Redesigning a minibinder against Pseudomonas acetolactate synthase

A cysteine on a helix, with leucines beside it and a β-strand nearby, marked the site on this target. The protein was acetolactate synthase from Pseudomonas, possibly just one domain of it, and its partner was a 68-residue minibinder. All structures and binding effects described here were predicted by computation, and none was measured.

Target sequence: MARQAHFAIRAEADADVLCKLLNLFALQGWLPVEVHAVQAGEWLQVDLRIAGMPEQRGEVMAERMRSLVSVATVELAFSGC

Starting binder: GEEYELDPGLFYRIEREDDGTPTVHFRLPGSDTVPFYLEFANLKSDEEIEEAFKKARKVHAAFLALLQ

This is the structural model for those sequences.
Amino acid sequence: MARQAHFAIRAEADADVLCKLLNLFALQGWLPVEVHAVQAGEWLQVDLRIAGMPEQRGEVMAERMRSLVSVATVELAFSGC
Amino acid sequence: GEEYELDPGLFYRIEREDDGTPTVHFRLPGSDTVPFYLEFANLKSDEEIEEAFKKARKVHAAFLALLQ
């Protein structure tokens, strides 16, 4: 079963938040297949796509992101099935 | 806008909106399987543009470490 997880993250723009988000994936051994980040004013929008991530693993990752102090929202969607 | 290489593997281009406001677009090359784009919009001063370049270099270093 092939799944592609899409994380849509809205965060306060600070110096380290994007690096912290990338590090969460590295610690779990997940490499995104695409990253797009936009900083505008005091806000950062990050869109990440991960291939092969099971739904339960995606939900755990989303909760870890939500625990970061600068992260306001995380939306998670799966495509491909 | 024309794309320039700031550091090896870190590219940028600057686009201006109709009101002259710059947006800086960074492209961080990974393998063909990891496209990474970073954009700074609504920059209001030269200091903010300089900060965008500094942040992009920091993100680039973190991204390269992820690929290792």
């Amino acid at each position: 079963m092939a799944r592609q997880a899409h994380f849509a993250i809205r965060a306060e723009a600070d110096a380290d938040v994007l690096c912290k988000l990338l590090n969460l994936f590295a610690l779990q051994g997940w490499l995104p297949v695409e990253v797009h980040a936009v900083q505008a004013g005091e806000w950062l929008q990050v869109d990440l796509r991960i291939a092969g991530m099971p739904e339960q693993r995606g939900e755990v990752m989303a909760e870890r992101m939500r625990s970061l102090v600068s992260v306001a929202t995380v939306e998670l969607a799966f495509s491909g099935c | 806008g024309e794309e320039y290489e700031l550091d090896p593997g870190l590219f940028y281009r600057i686009e201006r909106e109709d009101d002259g406001t710059p947006t800086v677009h960074f492209r961080l090359p990974g393998s063909d399987t990891v496209p990474f784009y970073l954009e700074f919009a609504n920059l209001k001063s030269d200091e903010e543009i300089e900060e965008a370049f500094k942040k992009a270099r920091k993100v680039h270093a973190a991204f390269l470490a992820l690929l290792q």

The starting interface had two parts. The binder's fourth strand and its flanking residues, P35 to A41, formed backbone hydrogen bonds with target V35, A37 and Q39. Binder helix residues from K55 to L67 lay along the target helix bearing L18, C19, L22 and A26 and reached the loops at either end. Each candidate was made from the best design so far, called the baseline, and compared with it. All mutations were in the binder.

The first candidate carried F36L, replacing a strand phenylalanine that rested on target L22 and V35. In the prediction, it neither helped nor hurt binding, and was not kept. Leucine reached the same partners, although binder L67 lost target L31. An aromatic ring was apparently dispensable here.

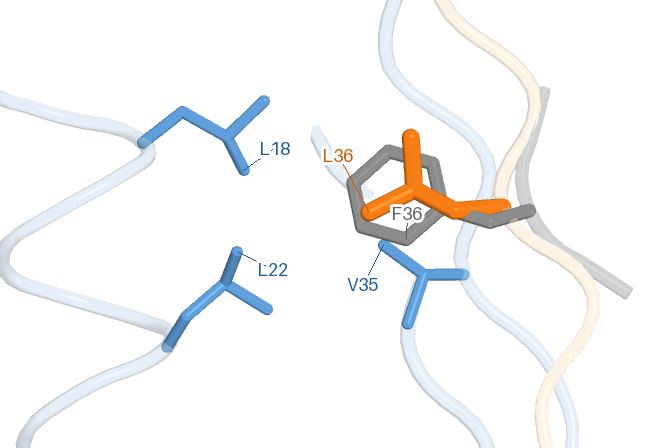
F36L beside target L18, L22 and V35, with the old side chain in gray, the new one in orange and target residues in blue. Only one of the repeated predictions is pictured each time, with dashes for its possible hydrogen bonds; the text follows the consensus of the predictions, so the two can differ.

V59M lengthened a helix valine that touched target L18. This variant probably bound worse, according to the model, and was dropped. Methionine reached target L18 and C19, and binder F36 also met target L18, but binder L66 came away from target A26 and L31. The longer side chain may have unseated the far end of the helix.

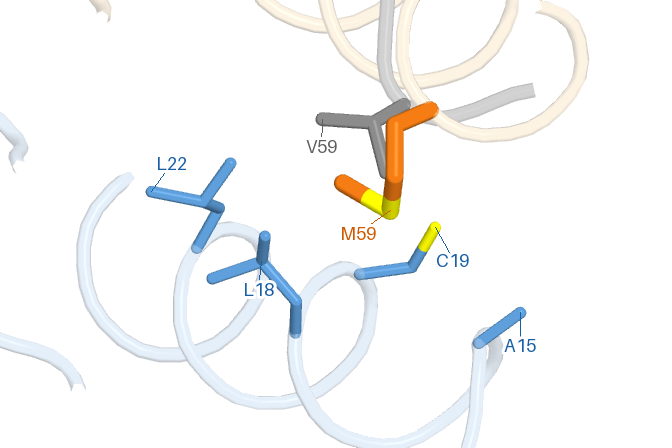
V59M with target A15, L18, C19 and L22.

F36I and A62I together changed the phenylalanine on target L22 and V35 and a helix alanine on target C19. Predicted affinity declined, so the baseline stood. Binder I62 still touched target C19, but I36 held only target V35, and binder L38 lost target A37. Since leucine had been tolerated at position 36, isoleucine's branching near the backbone may have fitted poorly, though A62I could have shared the blame.

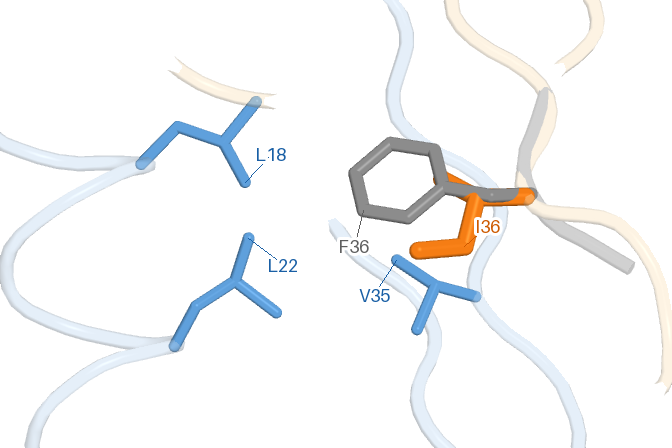
F36I near target L18, L22 and V35.

Another candidate combined V59M, opposite target L18, with L66F, at a helix leucine lying against target A26 and L31. It was computed to be a far looser binder than the baseline and was discarded. Binder F66 added target L22 and P32, and M59 stayed on target L18. However, binder F36 traded target L22 for L18, while K55 and A62 lost target A15 and C19, respectively. The outcome was worse than for V59M alone, suggesting that the ring gained its contacts at the expense of the wider fit.

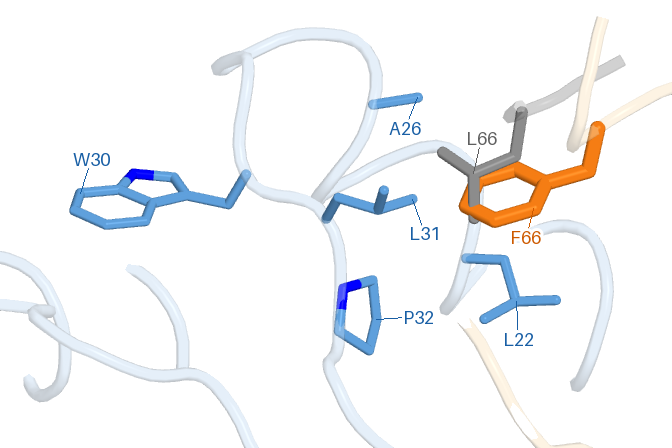
L66F among target L22, A26, W30, L31 and P32.

L66E put an acidic side chain in place of that same leucine on target A26 and L31. It was predicted to reduce affinity greatly and was rejected. Glutamate kept target A26 and hydrogen-bonded to target N23, but neither it nor binder L67 held target L31. A carboxylate is costly to pull out of water, and the new bond probably could not pay for placing one on a greasy patch.

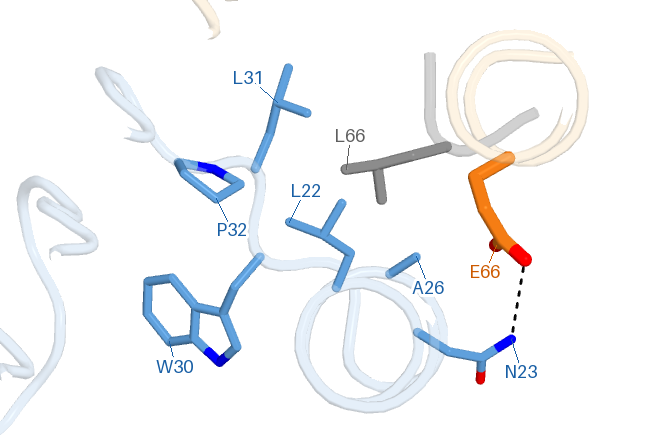
L66E with target L22, N23, A26 and L31.

V59Y and A62Y placed tyrosines where valine and alanine had touched target L18 and C19. In the model, this form performed on a par with the baseline, which was retained. Binder Y59 met target L18 and C19, while Y62 lay against target C19 and L22 and hydrogen-bonded to the cysteine's backbone. Meanwhile, binder K58 lost its salt bridge to target D16, K55 left target A15, and F36 shifted from target L22 to L18. Gains and losses seemed to cancel.

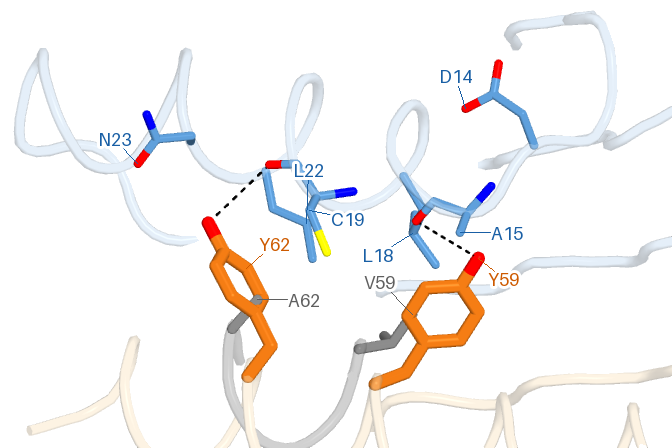
V59Y and A62Y facing target L18, C19, L22 and N23.

L38K introduced a charge at the strand leucine that sat against target A37. The mutation hurt predicted binding severely and was not kept. The binder could not be placed reliably on the target, so no new contacts could be read. Lysine may have been unsuited to a sheltered hydrophobic position, or may have disturbed the binder's own fold.

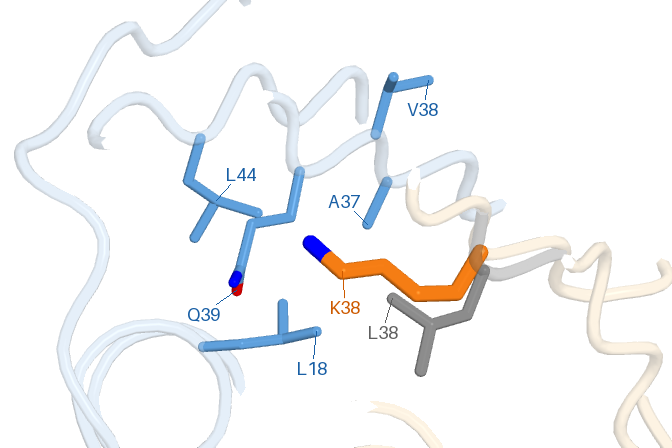
L38K laid onto the baseline's pose, near target L18, A37, V38 and Q39.

V59F set an aromatic ring in place of the valine on target L18. The variant was expected to bind less well and was set aside. Phenylalanine touched target L18 and L22, but binder K55 lost target A15, A62 lost target C19, and L66 exchanged target L31 for L22. Bulk at position 59 seemed to cost contacts elsewhere on the helix, a cost that A62Y may have offset in the tyrosine pair.

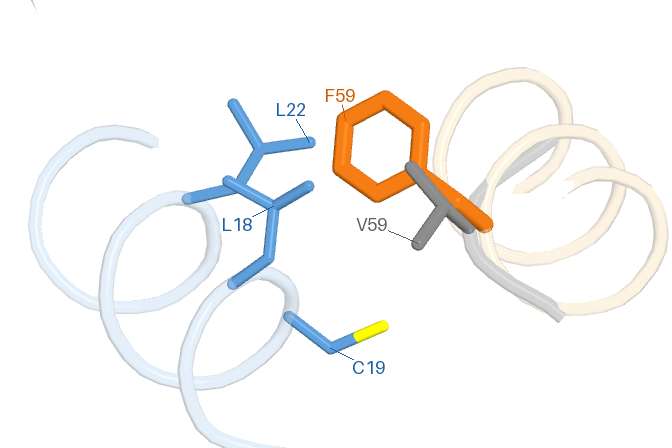
V59F beside target L18, C19 and L22.

Y37N and L38M altered adjacent strand residues. The tyrosine had lain against target H36 while bonding through its backbone to target V35 and A37, and the leucine had touched target A37. Computed affinity fell, leaving the baseline in place. Binder N37 kept the backbone bonds but lost target H36, and M38 moved from target A37 to L18. Binder F36 and L66 gained target L18 and L22, respectively. Poorer side-chain packing across the strands was a plausible cause, though the mutations were not separated.

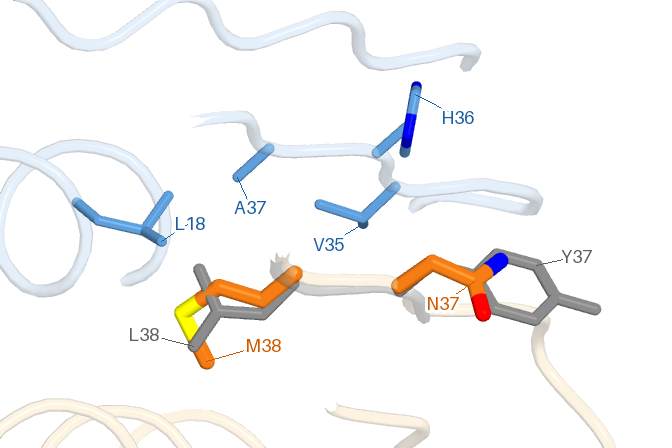
Y37N and L38M with target L18, V35, H36 and A37.

V34W enlarged a loop valine in contact with target L31. The model marked it as likely looser than the baseline, and it went no further. Tryptophan still touched target L31, but binder L66 and L67 both lost that residue, with L66 picking up target L22. The large ring may have crowded the helix away from a shared partner.

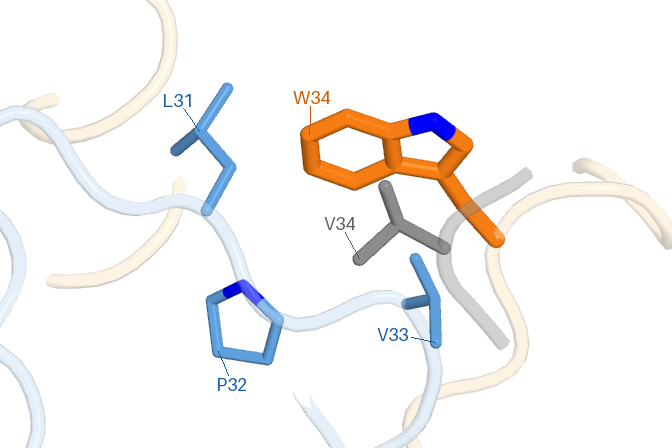
V34W near target L31, P32 and V33.

A41L changed the loop alanine just beyond the binder strand, whose contact had been a backbone hydrogen bond with target Q39. It was predicted to enhance affinity, and this candidate became the baseline. Leucine preserved the bond and settled against target V38 and A40, probably covering nonpolar surface that alanine was too short to reach. Binder E39 also gained packing and a hydrogen bond with target H36, and K58 met target C19, although K55 left target A15.

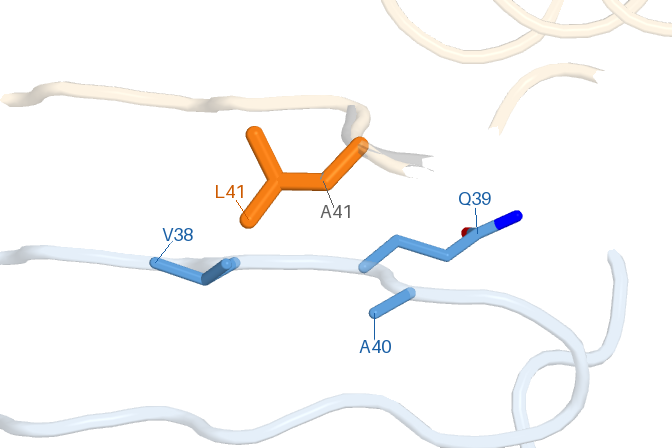
A41L beside target V38, Q39 and A40.

With L41 in place, E39L replaced the strand glutamate that bonded to target H36 and touched target H36 and V38, while F63Y changed a helix residue that only grazed target L22. This form performed worse than the baseline in the prediction and was dropped. Binder L39 kept its backbone bonds and target V38 but lost target H36, and Y63 found no lasting partner. Binder K58 lost target C19, while F36 gained target L18. Losing the polar link to histidine may have mattered, though F63Y could also have contributed.

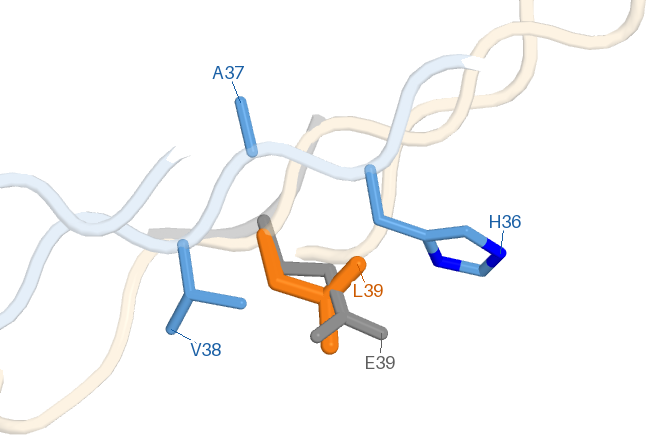
E39L with target H36, A37 and V38.

F40Y and V59I modified the strand phenylalanine on target Q39 and the valine on target L18. Together they hurt modelled binding, and neither was kept. Both new side chains held the old partners, but binder K55 lost the hydrogen bonds it made in the baseline to target Q39 and the backbone of target D14. A small shift around that lysine was a possible cause, attributable to either mutation.

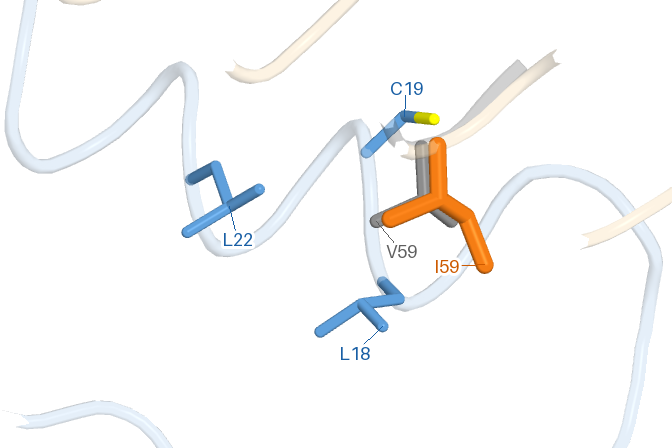
V59I near target L18, C19 and L22.

L41F and A62S changed the leucine on target V38 and A40 and the alanine on target C19. The variant was expected to bind about equally well, so the baseline stayed. Both positions kept their contacts. Binder F36 gained target L18, while E39, K58 and L66 lost target V38, C19 and P32, respectively. Position 41 seemed able to accept another large hydrophobic residue, at least alongside A62S.

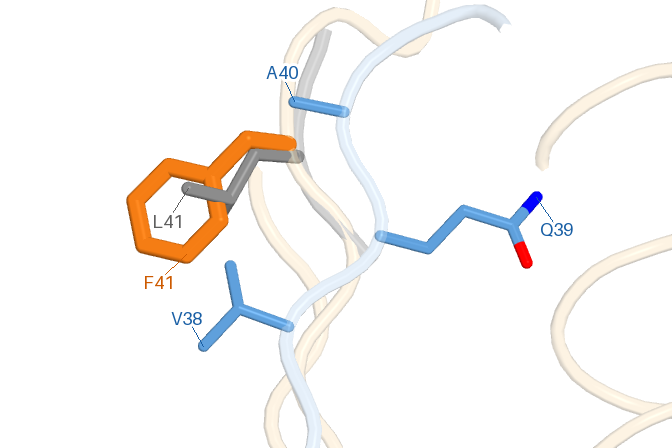
L41F beside target V38, Q39 and A40.

L38K was then tried on the baseline containing L41, again replacing the leucine on target A37. Predicted affinity dropped steeply, and the mutation was rejected. Once more, no trustworthy arrangement of the complex emerged. The extra packing at position 41 apparently could not rescue a lysine here.

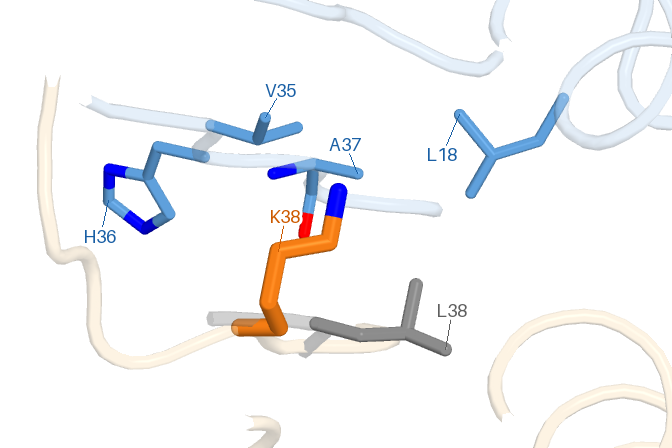
L38K superimposed on the baseline's pose, with target L18, V35, H36 and A37.

V59I on its own added a single carbon to the valine facing target L18. The candidate came out of the calculation as likely looser and was not adopted. Isoleucine still touched target L18, but binder K55 lost its bond to the backbone of target D14, and P35 lost target E34. Even this small addition may have nudged the binder out of place, and it could have accounted for the earlier decline with F40Y.

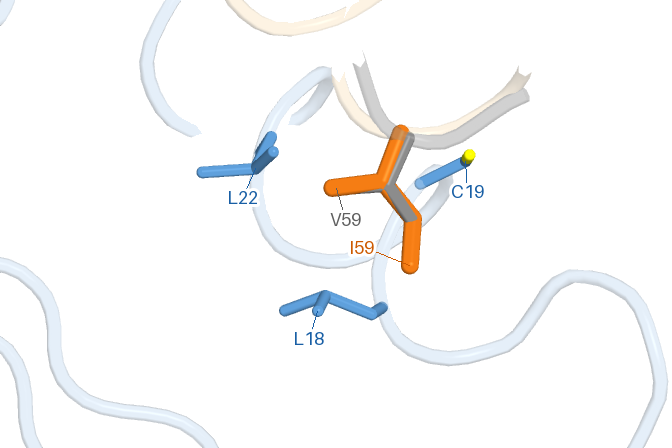
V59I with target L18, C19 and L22.

D32H replaced a loop aspartate that had no persistent contact with the target. It was predicted to preserve affinity, and the baseline was unchanged. Histidine found no regular partner either, though binder L66 lost target P32. The position probably lay too far from the interface to matter much.

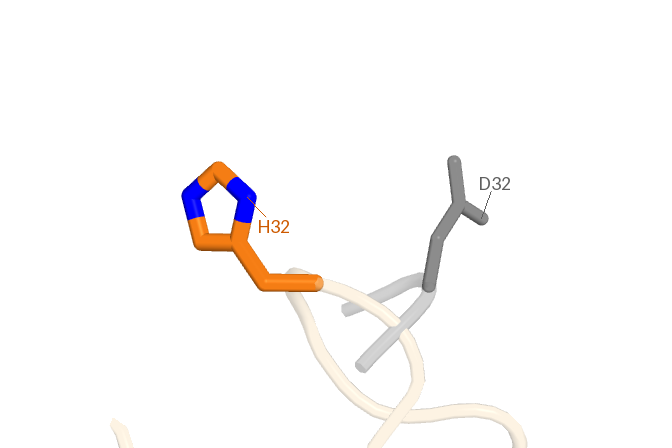
D32H, with no target residue close enough to be drawn.

A62R and L67F changed the helix alanine on target C19 and the leucine near the helix end on target L31. This form performed better than the baseline in the model, and both mutations were kept. Binder R62 stayed against target C19 and hydrogen-bonded to target N23, while F67 spread across target L22, A26, L31 and P32. Binder L66 moved from target L31 and P32 to L22 and N23, and K58 gave up target C19 for a bond to the backbone of target A15. Arginine's long stem and polar tip plausibly suited the cysteine and asparagine, as the ring suited the hydrophobic patch, but neither mutation was tested alone.

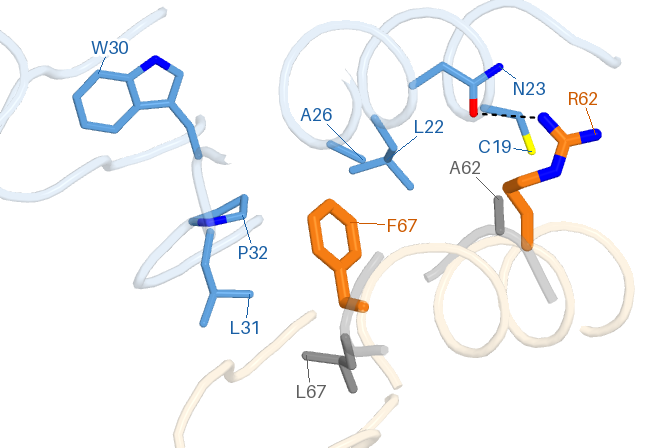
L67F and A62R with target C19, L22, N23, A26, L31 and P32.

The best design overall carried A41L, A62R and L67F. It was predicted to bind far better than the starting binder, and its interface was modelled with confidence.

Final binder: GEEYELDPGLFYRIEREDDGTPTVHFRLPGSDTVPFYLEFLNLKSDEEIEEAFKKARKVHARFLALFQ

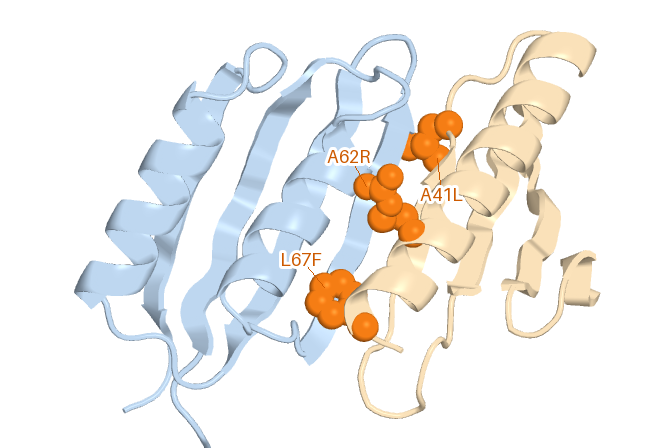
The whole final complex, with the target in pale blue, the binder in pale orange and the side chains that differ from the start as orange spheres.

Taken together, the predictions favored a binder strand paired through its backbone with target V35, A37 and Q39 and supported by well-matched side chains. On the binder, that meant phenylalanine or leucine at 36, leucine at 38, and a sizeable hydrophobic residue at 41 to cover target V38 and A40. Binder Y37 and E39, both against target H36, also seemed worth keeping, although each was changed only as part of a pair.

Along the binder helix, the predictions favored K55 and K58 for polar contacts around target D14 to D16, a compact valine at 59 against target L18, and leucine at 66. They also favored arginine at 62, reaching target N23, together with phenylalanine at 67 on the patch around target L22, A26 and L31. They argued most strongly against lysine at 38, glutamate at 66 and the pairing of V59M with L66F. Tryptophan at 34 and larger residues introduced alone at 59 were also disfavored, apparently because they kept their own contacts while costing other residues theirs.